Q: The target is a peptidase S26 domain-containing protein from Mesangiospermae.

Target sequence: MVYGPSMLPTLNVTGDVLLVEHVSPFLGKVGPGDVVLVRATDNPRKIITKRVMGMENDFVTFLPDPGLSDSSVTVKVPKGHVWIQGDNIYASRDSRQLGPIPYGLILGKVFFRVWPPEGFGSLRQEL

Starting binder: EKYSGIHLYVDGKPLSREEVLRLRELFLEYMKKNGISEDDEMYKEFREIFKEVLKQMEEEENQ

Backbone model:
Amino acid sequence: MVYGPSMLPTLNVTGDVLLVEHVSPFLGKVGPGDVVLVRATDNPRKIITKRVMGMENDFVTFLPDPGLSDSSVTVKVPKGHVWIQGDNIYASRDSRQLGPIPYGLILGKVFFRVWPPEGFGSLRQEL
Amino acid sequence: EKYSGIHLYVDGKPLSREEVLRLRELFLEYMKKNGISEDDEMYKEFREIFKEVLKQMEEEENQ
């Protein structure tokens, strides 16, 4: 059971120093491809890092059982919610298990890695 | 339009001011060792990021 590597290879398991911006979530300026800090629905003291895959009214297609089946599922993201996933589809507990996440649980937008210097740069991905 | 409301995080926790200052020093040492000059885009971005993070932290302390 591996929950720490959920953003591999985008983020290392530990030790990355990330630049987080807190204004965009309150302004509604979070969208697909953004990496976000989110308060976990199953443990409110825990803050997790995931990628936004869809916003309210978006259709998101994902593999429910990666590595076991190539079958995909498409869901419509309900109003007031966001769909989040870890970049490592094989080792992430995210919306595929937890369902859509209330938008208000997004704490900040992670957009840049500052450390280590070998990984210095933007984290935004086009979906 | 630049950075607003920004902080540095490691493992889901915000860095303290002391940790930000230490990281800045580590970054400066890295750049000196690797011959990265003030004209390099990495150096310019580093300077801007740490300036804005420390400014934001100072503003929060003065509330």

All structures and binding outcomes here are predicted by a model, not measured.

The first mutant changes the binder's aspartate 11 to methionine and glutamate 45 to asparagine. What happens?

A: Loop residue Asp11 hydrogen-bonds to the target's Thr14 and Gly15, while Glu45, on the second helix, lies against target Phe112 and Phe120. Predicted affinity decreases. Met11 reaches target Tyr3 but gives up both original hydrogen bonds, and Asn45 leaves Phe112; either loss could matter.

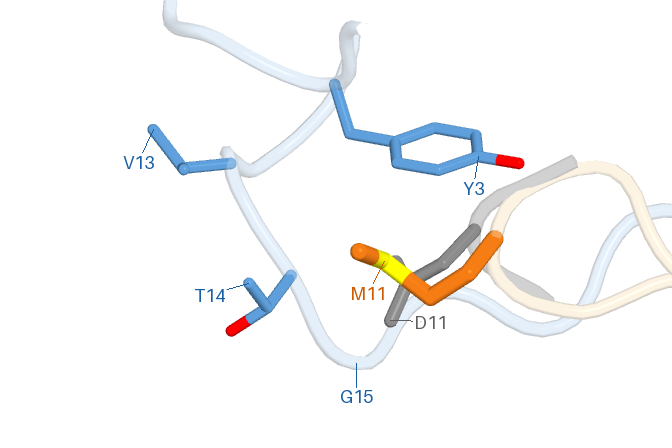
Aspartate 11 to methionine near target Tyr3, Thr14 and Gly15, with the old side chain gray, the new one orange and target residues blue. In every panel, a dashed line is a polar contact in that particular model; the text follows the consensus of the predictions, so the two can differ.

Q: What about tyrosine 3 to isoleucine with isoleucine 49 to phenylalanine?

A: The binder's Tyr3 touches target Leu19 and Phe111, and Ile49 sits among target Leu19, Phe112 and Val114. The pair is predicted to be very harmful. The binder cannot be placed reliably, so no contacts explain why.

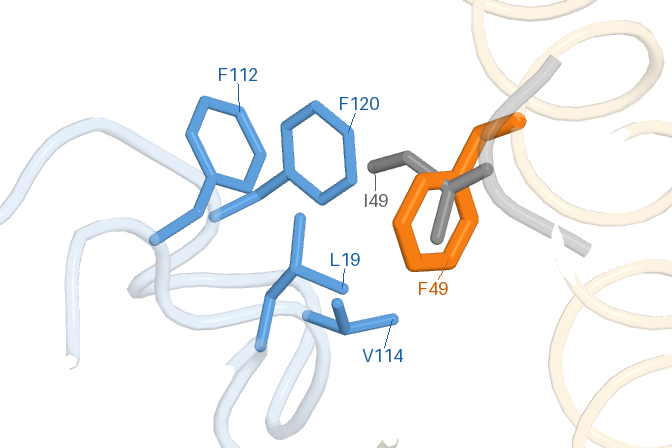
Isoleucine 49 to phenylalanine, with target Leu19, Phe112 and Val114.

Q: And aspartate 11 to asparagine with glutamate 45 to valine?

A: These again replace the acids beside target Thr14 and Phe112. Predicted affinity falls. Asn11 keeps both hydrogen bonds and Val45 touches both target phenylalanines, leaving the cause unclear.

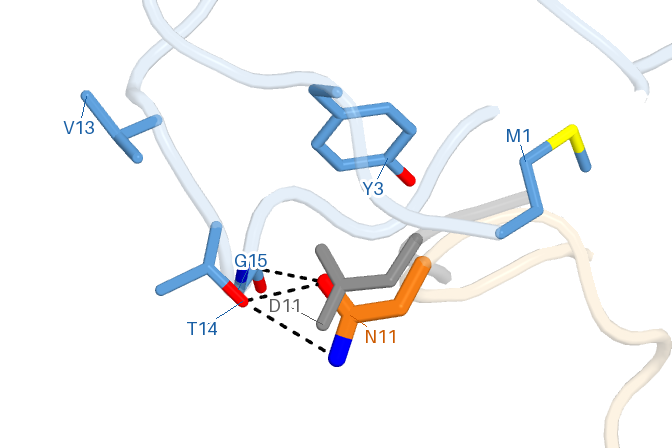
Aspartate 11 to asparagine, beside target Tyr3, Thr14 and Gly15.

Q: How do leucine 23 to isoleucine and glutamate 45 to isoleucine fare?

A: Leu23, on the first helix, touches target Val17 and Trp115; Glu45 meets the two phenylalanines. The swaps are predicted to be harmless but bring no gain, so the starting design stays. Ile23 keeps only Val17, while Ile45 keeps both rings, suggesting that position 45 need not be charged.

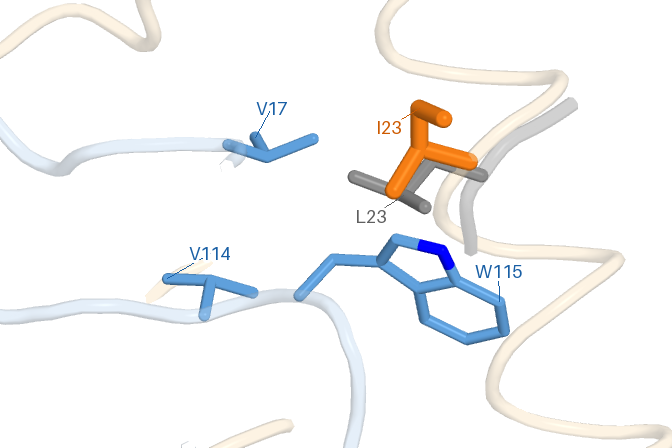
Leucine 23 to isoleucine, near target Val17 and Trp115.

Q: What comes of glycine 12 to arginine with phenylalanine 50 to tryptophan?

A: Gly12 grazes target Ile47, and Phe50 rests on target Val114. This mutant is predicted to be harmful. Arg12 bonds to the Ile47 backbone and Trp50 keeps Val114, but binder Gly5 loses its backbone bond to target His22. The added bulk may shift the binder.

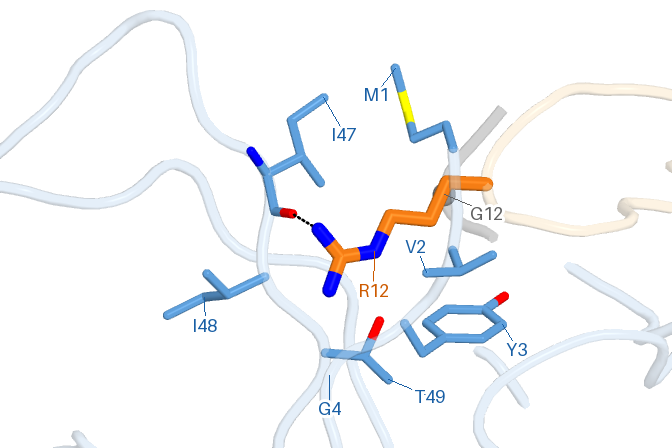
Glycine 12 to arginine, with target Met1, Tyr3 and Ile47.

Q: How about tyrosine 9 to tryptophan and phenylalanine 27 to tyrosine?

A: Strand residue Tyr9 covers target Val20, His22 and Leu37; Phe27 meets target Val114, Trp115 and Phe120. Predicted affinity holds about level, and neither swap is kept. Trp9 adds target Ile47 and Tyr27 bonds to the Val114 backbone, without evident net benefit.

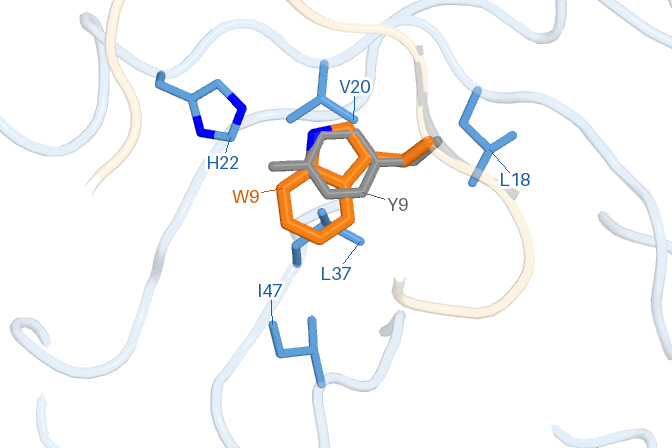
Tyrosine 9 to tryptophan, among target Val20, His22, Leu37 and Ile47.

Q: What about phenylalanine 27 to arginine with glutamate 45 to proline?

A: Both original residues lie on the hydrophobic patch around target Phe120. Predicted affinity decreases sharply. Arg27 only brushes target Trp115, and Pro45 makes no lasting contact. A charge probably suits this patch poorly, and proline may disrupt the helix.

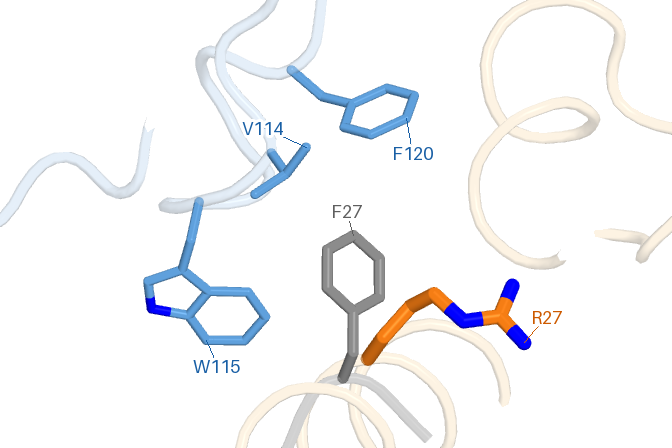
Phenylalanine 27 to arginine, near target Val114, Trp115 and Phe120.

Q: And lysine 2 to histidine with valine 10 to glutamine?

A: Lys2 has no stable contact, while Val10 touches target Gly15 and Val17. The pair is predicted to be helpful and becomes the best design so far. Gln10 keeps those contacts and adds a hydrogen bond to the Gly15 backbone. His2 stays unengaged, so the new amide is a plausible cause, though the swaps are not separated.

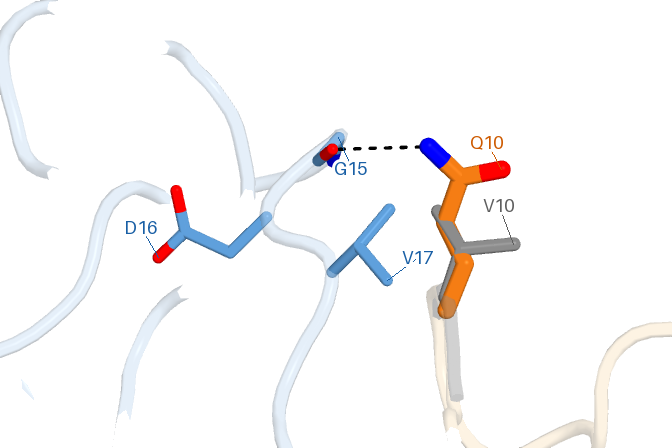
Valine 10 to glutamine, beside target Gly15, Asp16 and Val17.

Q: On that design, what do tyrosine 3 to phenylalanine and leucine 8 to glutamate do?

A: Binder Tyr3 now touches target Phe111 and hydrogen-bonds to target Arg124. Leu8 nestles among target Val17, Leu19 and Val114. Predicted affinity drops steeply. Phe3 loses Arg124 and Glu8 retains only Leu19; burying a charge there is probably costly.

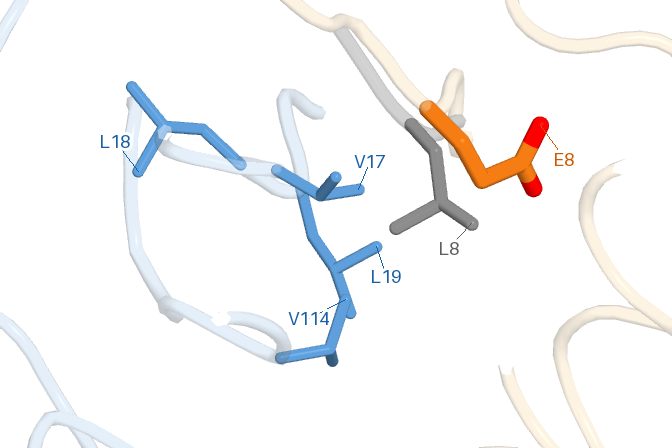
Leucine 8 to glutamate, among target Val17, Leu19 and Val114.

Q: What about leucine 8 to isoleucine with aspartate 11 to proline?

A: Leu8 fills that hydrophobic site, and Asp11 bonds to target Thr14 and Gly15. The combination is predicted to be very harmful. No trustworthy complex emerges to explain it, although proline cannot supply aspartate's side-chain hydrogen bonds.

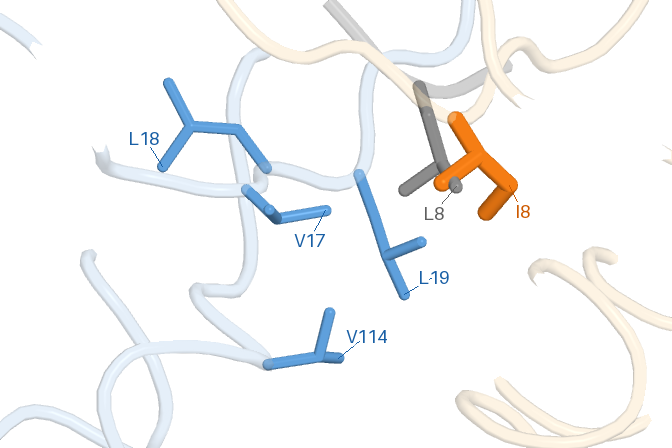
Leucine 8 to isoleucine, with target Val17, Leu19 and Val114.

Q: And serine 4 to valine with leucine 8 to glutamine?

A: Ser4 skims target Glu21 and Val23, while Leu8 has its three hydrophobic partners. There is a large decrease in predicted affinity. Val4 finds no regular partner and Gln8 hardly reaches target Val17, suggesting that even an uncharged polar group fits badly at position 8.

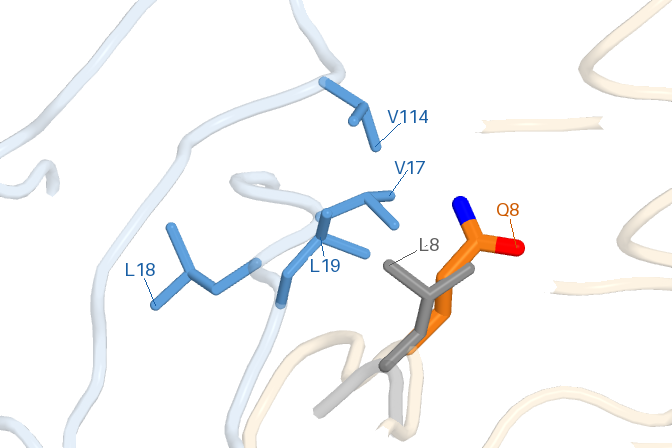
Leucine 8 to glutamine, near target Val17, Leu19 and Val114.

Q: How do isoleucine 6 to arginine and leucine 26 to histidine fare?

A: Ile6 touches target Leu19, Glu21 and Phe111; Leu26 leans on target Trp115. They are predicted to be harmless, but are not carried forward. His26 keeps Trp115, and Arg6 forms a salt bridge with Glu21, perhaps offsetting its loss of Leu19.

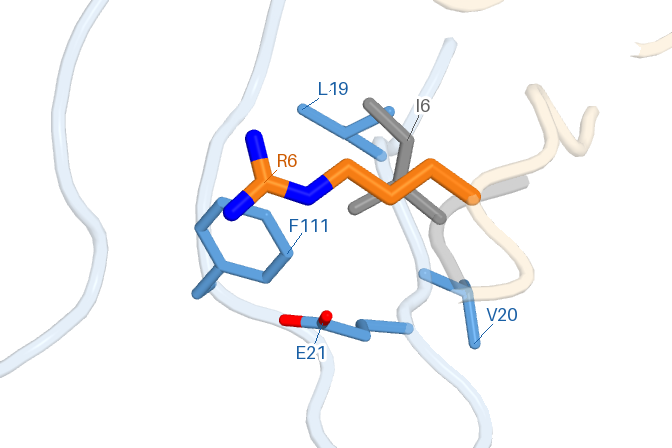
Isoleucine 6 to arginine, beside target Leu19, Glu21 and Phe111.

Q: What if aspartate 11 to asparagine accompanies leucine 23 to isoleucine?

A: Asp11 holds target Thr14 and Gly15, and Leu23 spans target Val17 and Trp115. Predicted affinity is essentially unchanged, so the best design so far stands. Ile23 keeps both partners and Asn11 bonds only to Gly15, which suggests the Thr14 bond is dispensable.

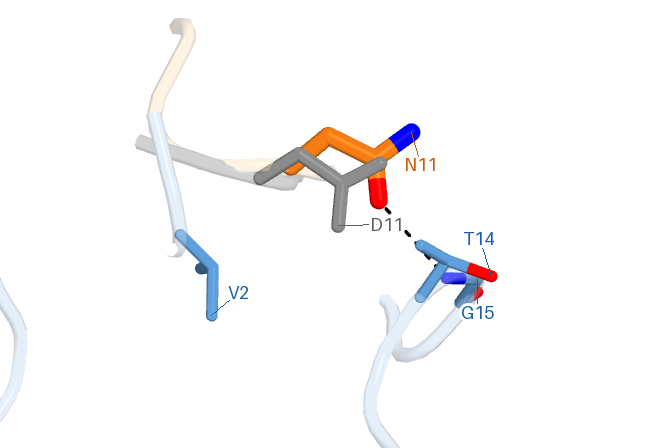
Aspartate 11 to asparagine, near target Thr14 and Gly15.

Q: And aspartate 11 to tyrosine with phenylalanine 46 to tryptophan?

A: Asp11 bonds to that same target loop, and Phe46 touches target Phe120. The mutant is predicted to be harmful. Trp46 keeps its contact, while Tyr11 rests on target Thr14 without hydrogen bonds. Lost bonding or extra bulk could be responsible.

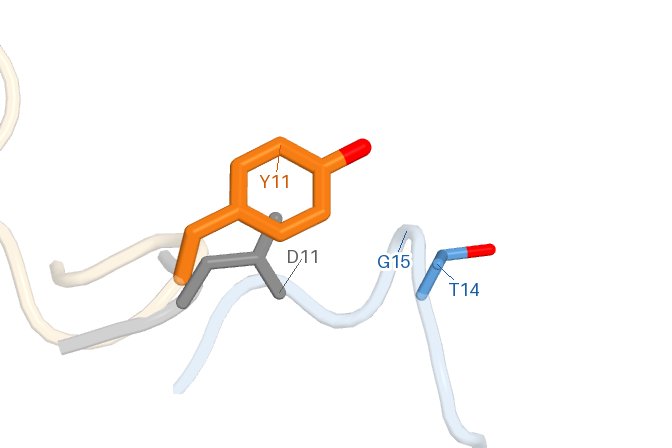
Aspartate 11 to tyrosine, beside target Thr14 and Gly15.

Q: What follows from tyrosine 9 to asparagine and methionine 42 to alanine?

A: Tyr9 covers target Val20, His22 and Leu37, and Met42 touches target Pro117 and Phe120. Predicted affinity decreases. Asn9 keeps its backbone bond to target Leu18 but otherwise meets only Val20, and Ala42 scarcely reaches Phe120. Both probably cover too little surface.

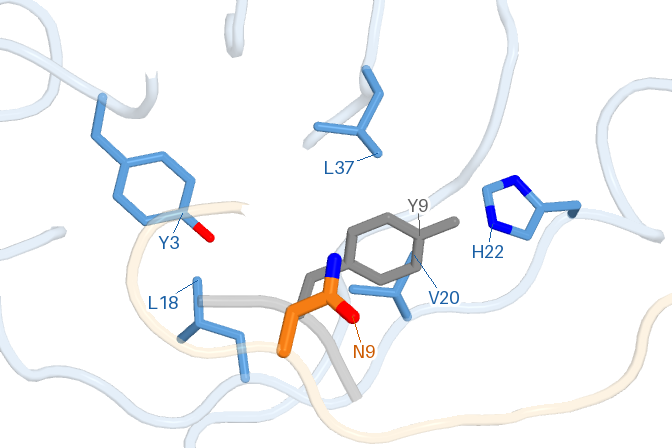
Tyrosine 9 to asparagine, with target Leu18, Val20, His22 and Leu37.

Q: How about tyrosine 9 to tryptophan with leucine 26 to lysine?

A: Tyr9 has those same partners, including a hydrogen bond to target His22, and Leu26 lies against target Trp115. Predicted affinity increases, and both swaps join the best design so far. Trp9 preserves tyrosine's contacts and reaches target Ile47, while Lys26 stays on Trp115. The larger ring may help, but it brings no gain in the earlier pairing with Tyr27, so it cannot take sole credit.

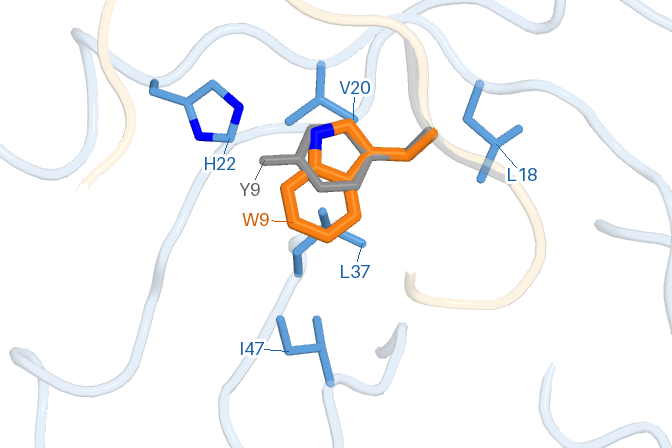
Tyrosine 9 to tryptophan, near target Val20, His22, Leu37 and Ile47.

Q: From there, what about serine 4 to aspartate and leucine 15 to phenylalanine?

A: These loop residues lightly touch target His22 and Val17, respectively. The swaps are predicted to be harmful. Asp4 grazes target Val23 and Phe15 settles on Val17, but binder Trp9 loses target Ile47 and its His22 hydrogen bond, possibly outweighing that gain.

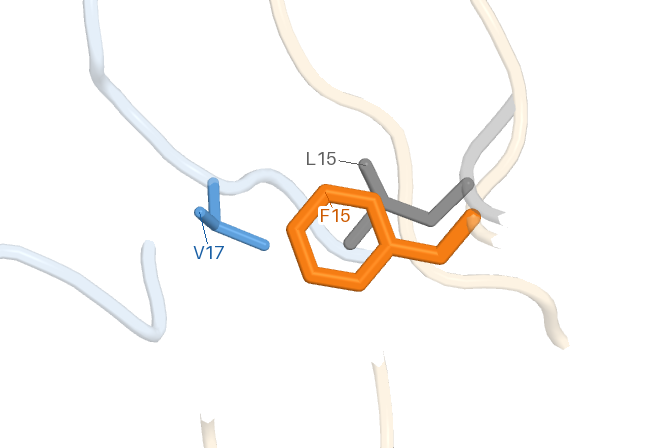
Leucine 15 to phenylalanine, beside target Val17.

Q: And glycine 5 to asparagine with tyrosine 30 to tryptophan?

A: Gly5 shares a backbone hydrogen bond with target His22, and Tyr30 rests on target Pro117. Predicted affinity goes down. Trp30 keeps Pro117 and Asn5 touches target Val23, but binder positions 5 and 9 both lose their His22 bonds. Glycine's flexibility may favor that pairing.

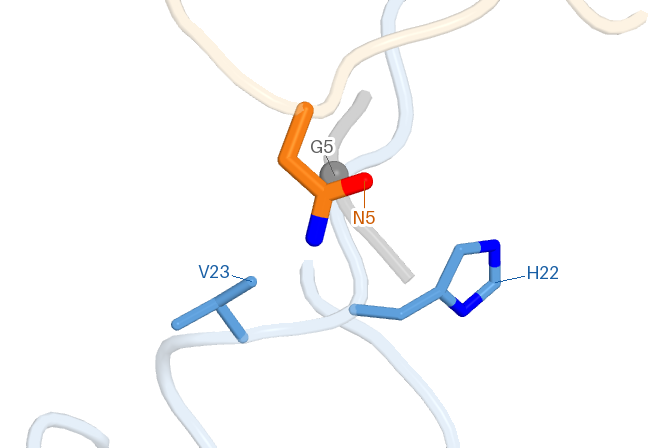
Glycine 5 to asparagine, near target His22 and Val23.

Q: What about tryptophan 9 to tyrosine with glutamine 10 to methionine?

A: Trp9 extends to target Ile47, and Gln10 bonds to the backbone of target Gly15. This is predicted to be harmful. Both interactions vanish while the other contacts at these positions remain, consistent with one or both contributing.

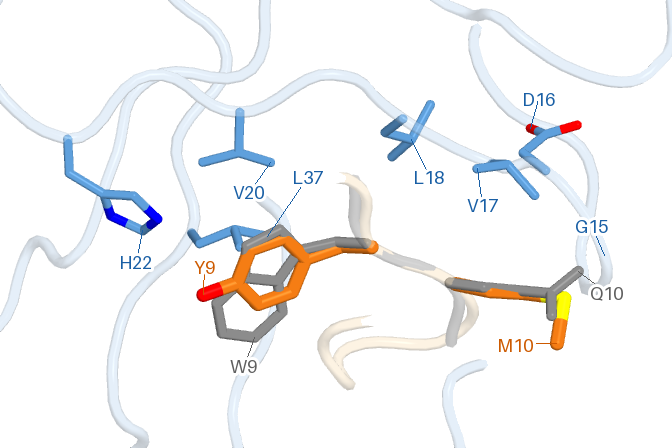
Tryptophan 9 to tyrosine and glutamine 10 to methionine, with target Gly15, Val17, Val20 and His22.

Q: Which design is best overall?

A: It carries lysine 2 to histidine, tyrosine 9 to tryptophan, valine 10 to glutamine and leucine 26 to lysine. Its predicted affinity is far above the starting design's, and its interface is modelled with confidence.

Final sequence: EHYSGIHLWQDGKPLSREEVLRLREKFLEYMKKNGISEDDEMYKEFREIFKEVLKQMEEEENQ

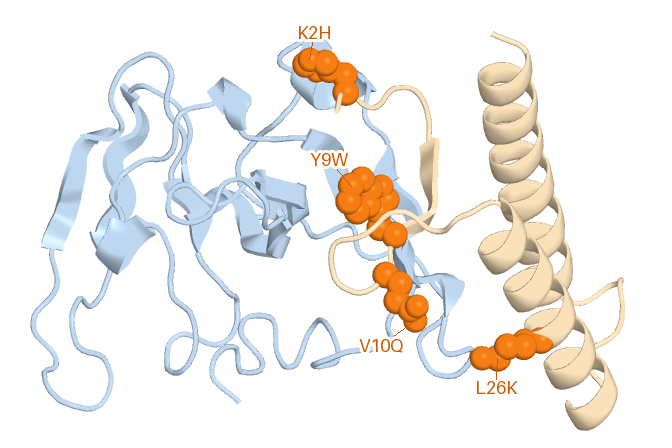
The final complex, with the target pale blue, the binder pale orange and side chains that differ from the start as orange spheres.

Q: What does this target want from a binder?

A: The predictions favor backbone pairing of binder positions 5, 7 and 9 with target His22, Val20 and Leu18. Along that stretch they prefer glycine at 5, leucine at 8 and a large aromatic at 9, followed by side chains at 10 and 11 that can hydrogen-bond to target Gly15.

They also favor hydrophobic helix residues, including the binder's Phe27, Met42 and Ile49, over the target patch of Phe112, Val114, Trp115, Pro117 and Phe120. Binder positions 6 and 26 tolerate polar or positively charged replacements.

Since the swaps come in pairs, individual blame is uncertain. Still, the predictions argue against polar groups at 8, charge at 27, proline at 11 or 45, small residues at 9 and 42, and added bulk that costs the binder its bonds to target His22.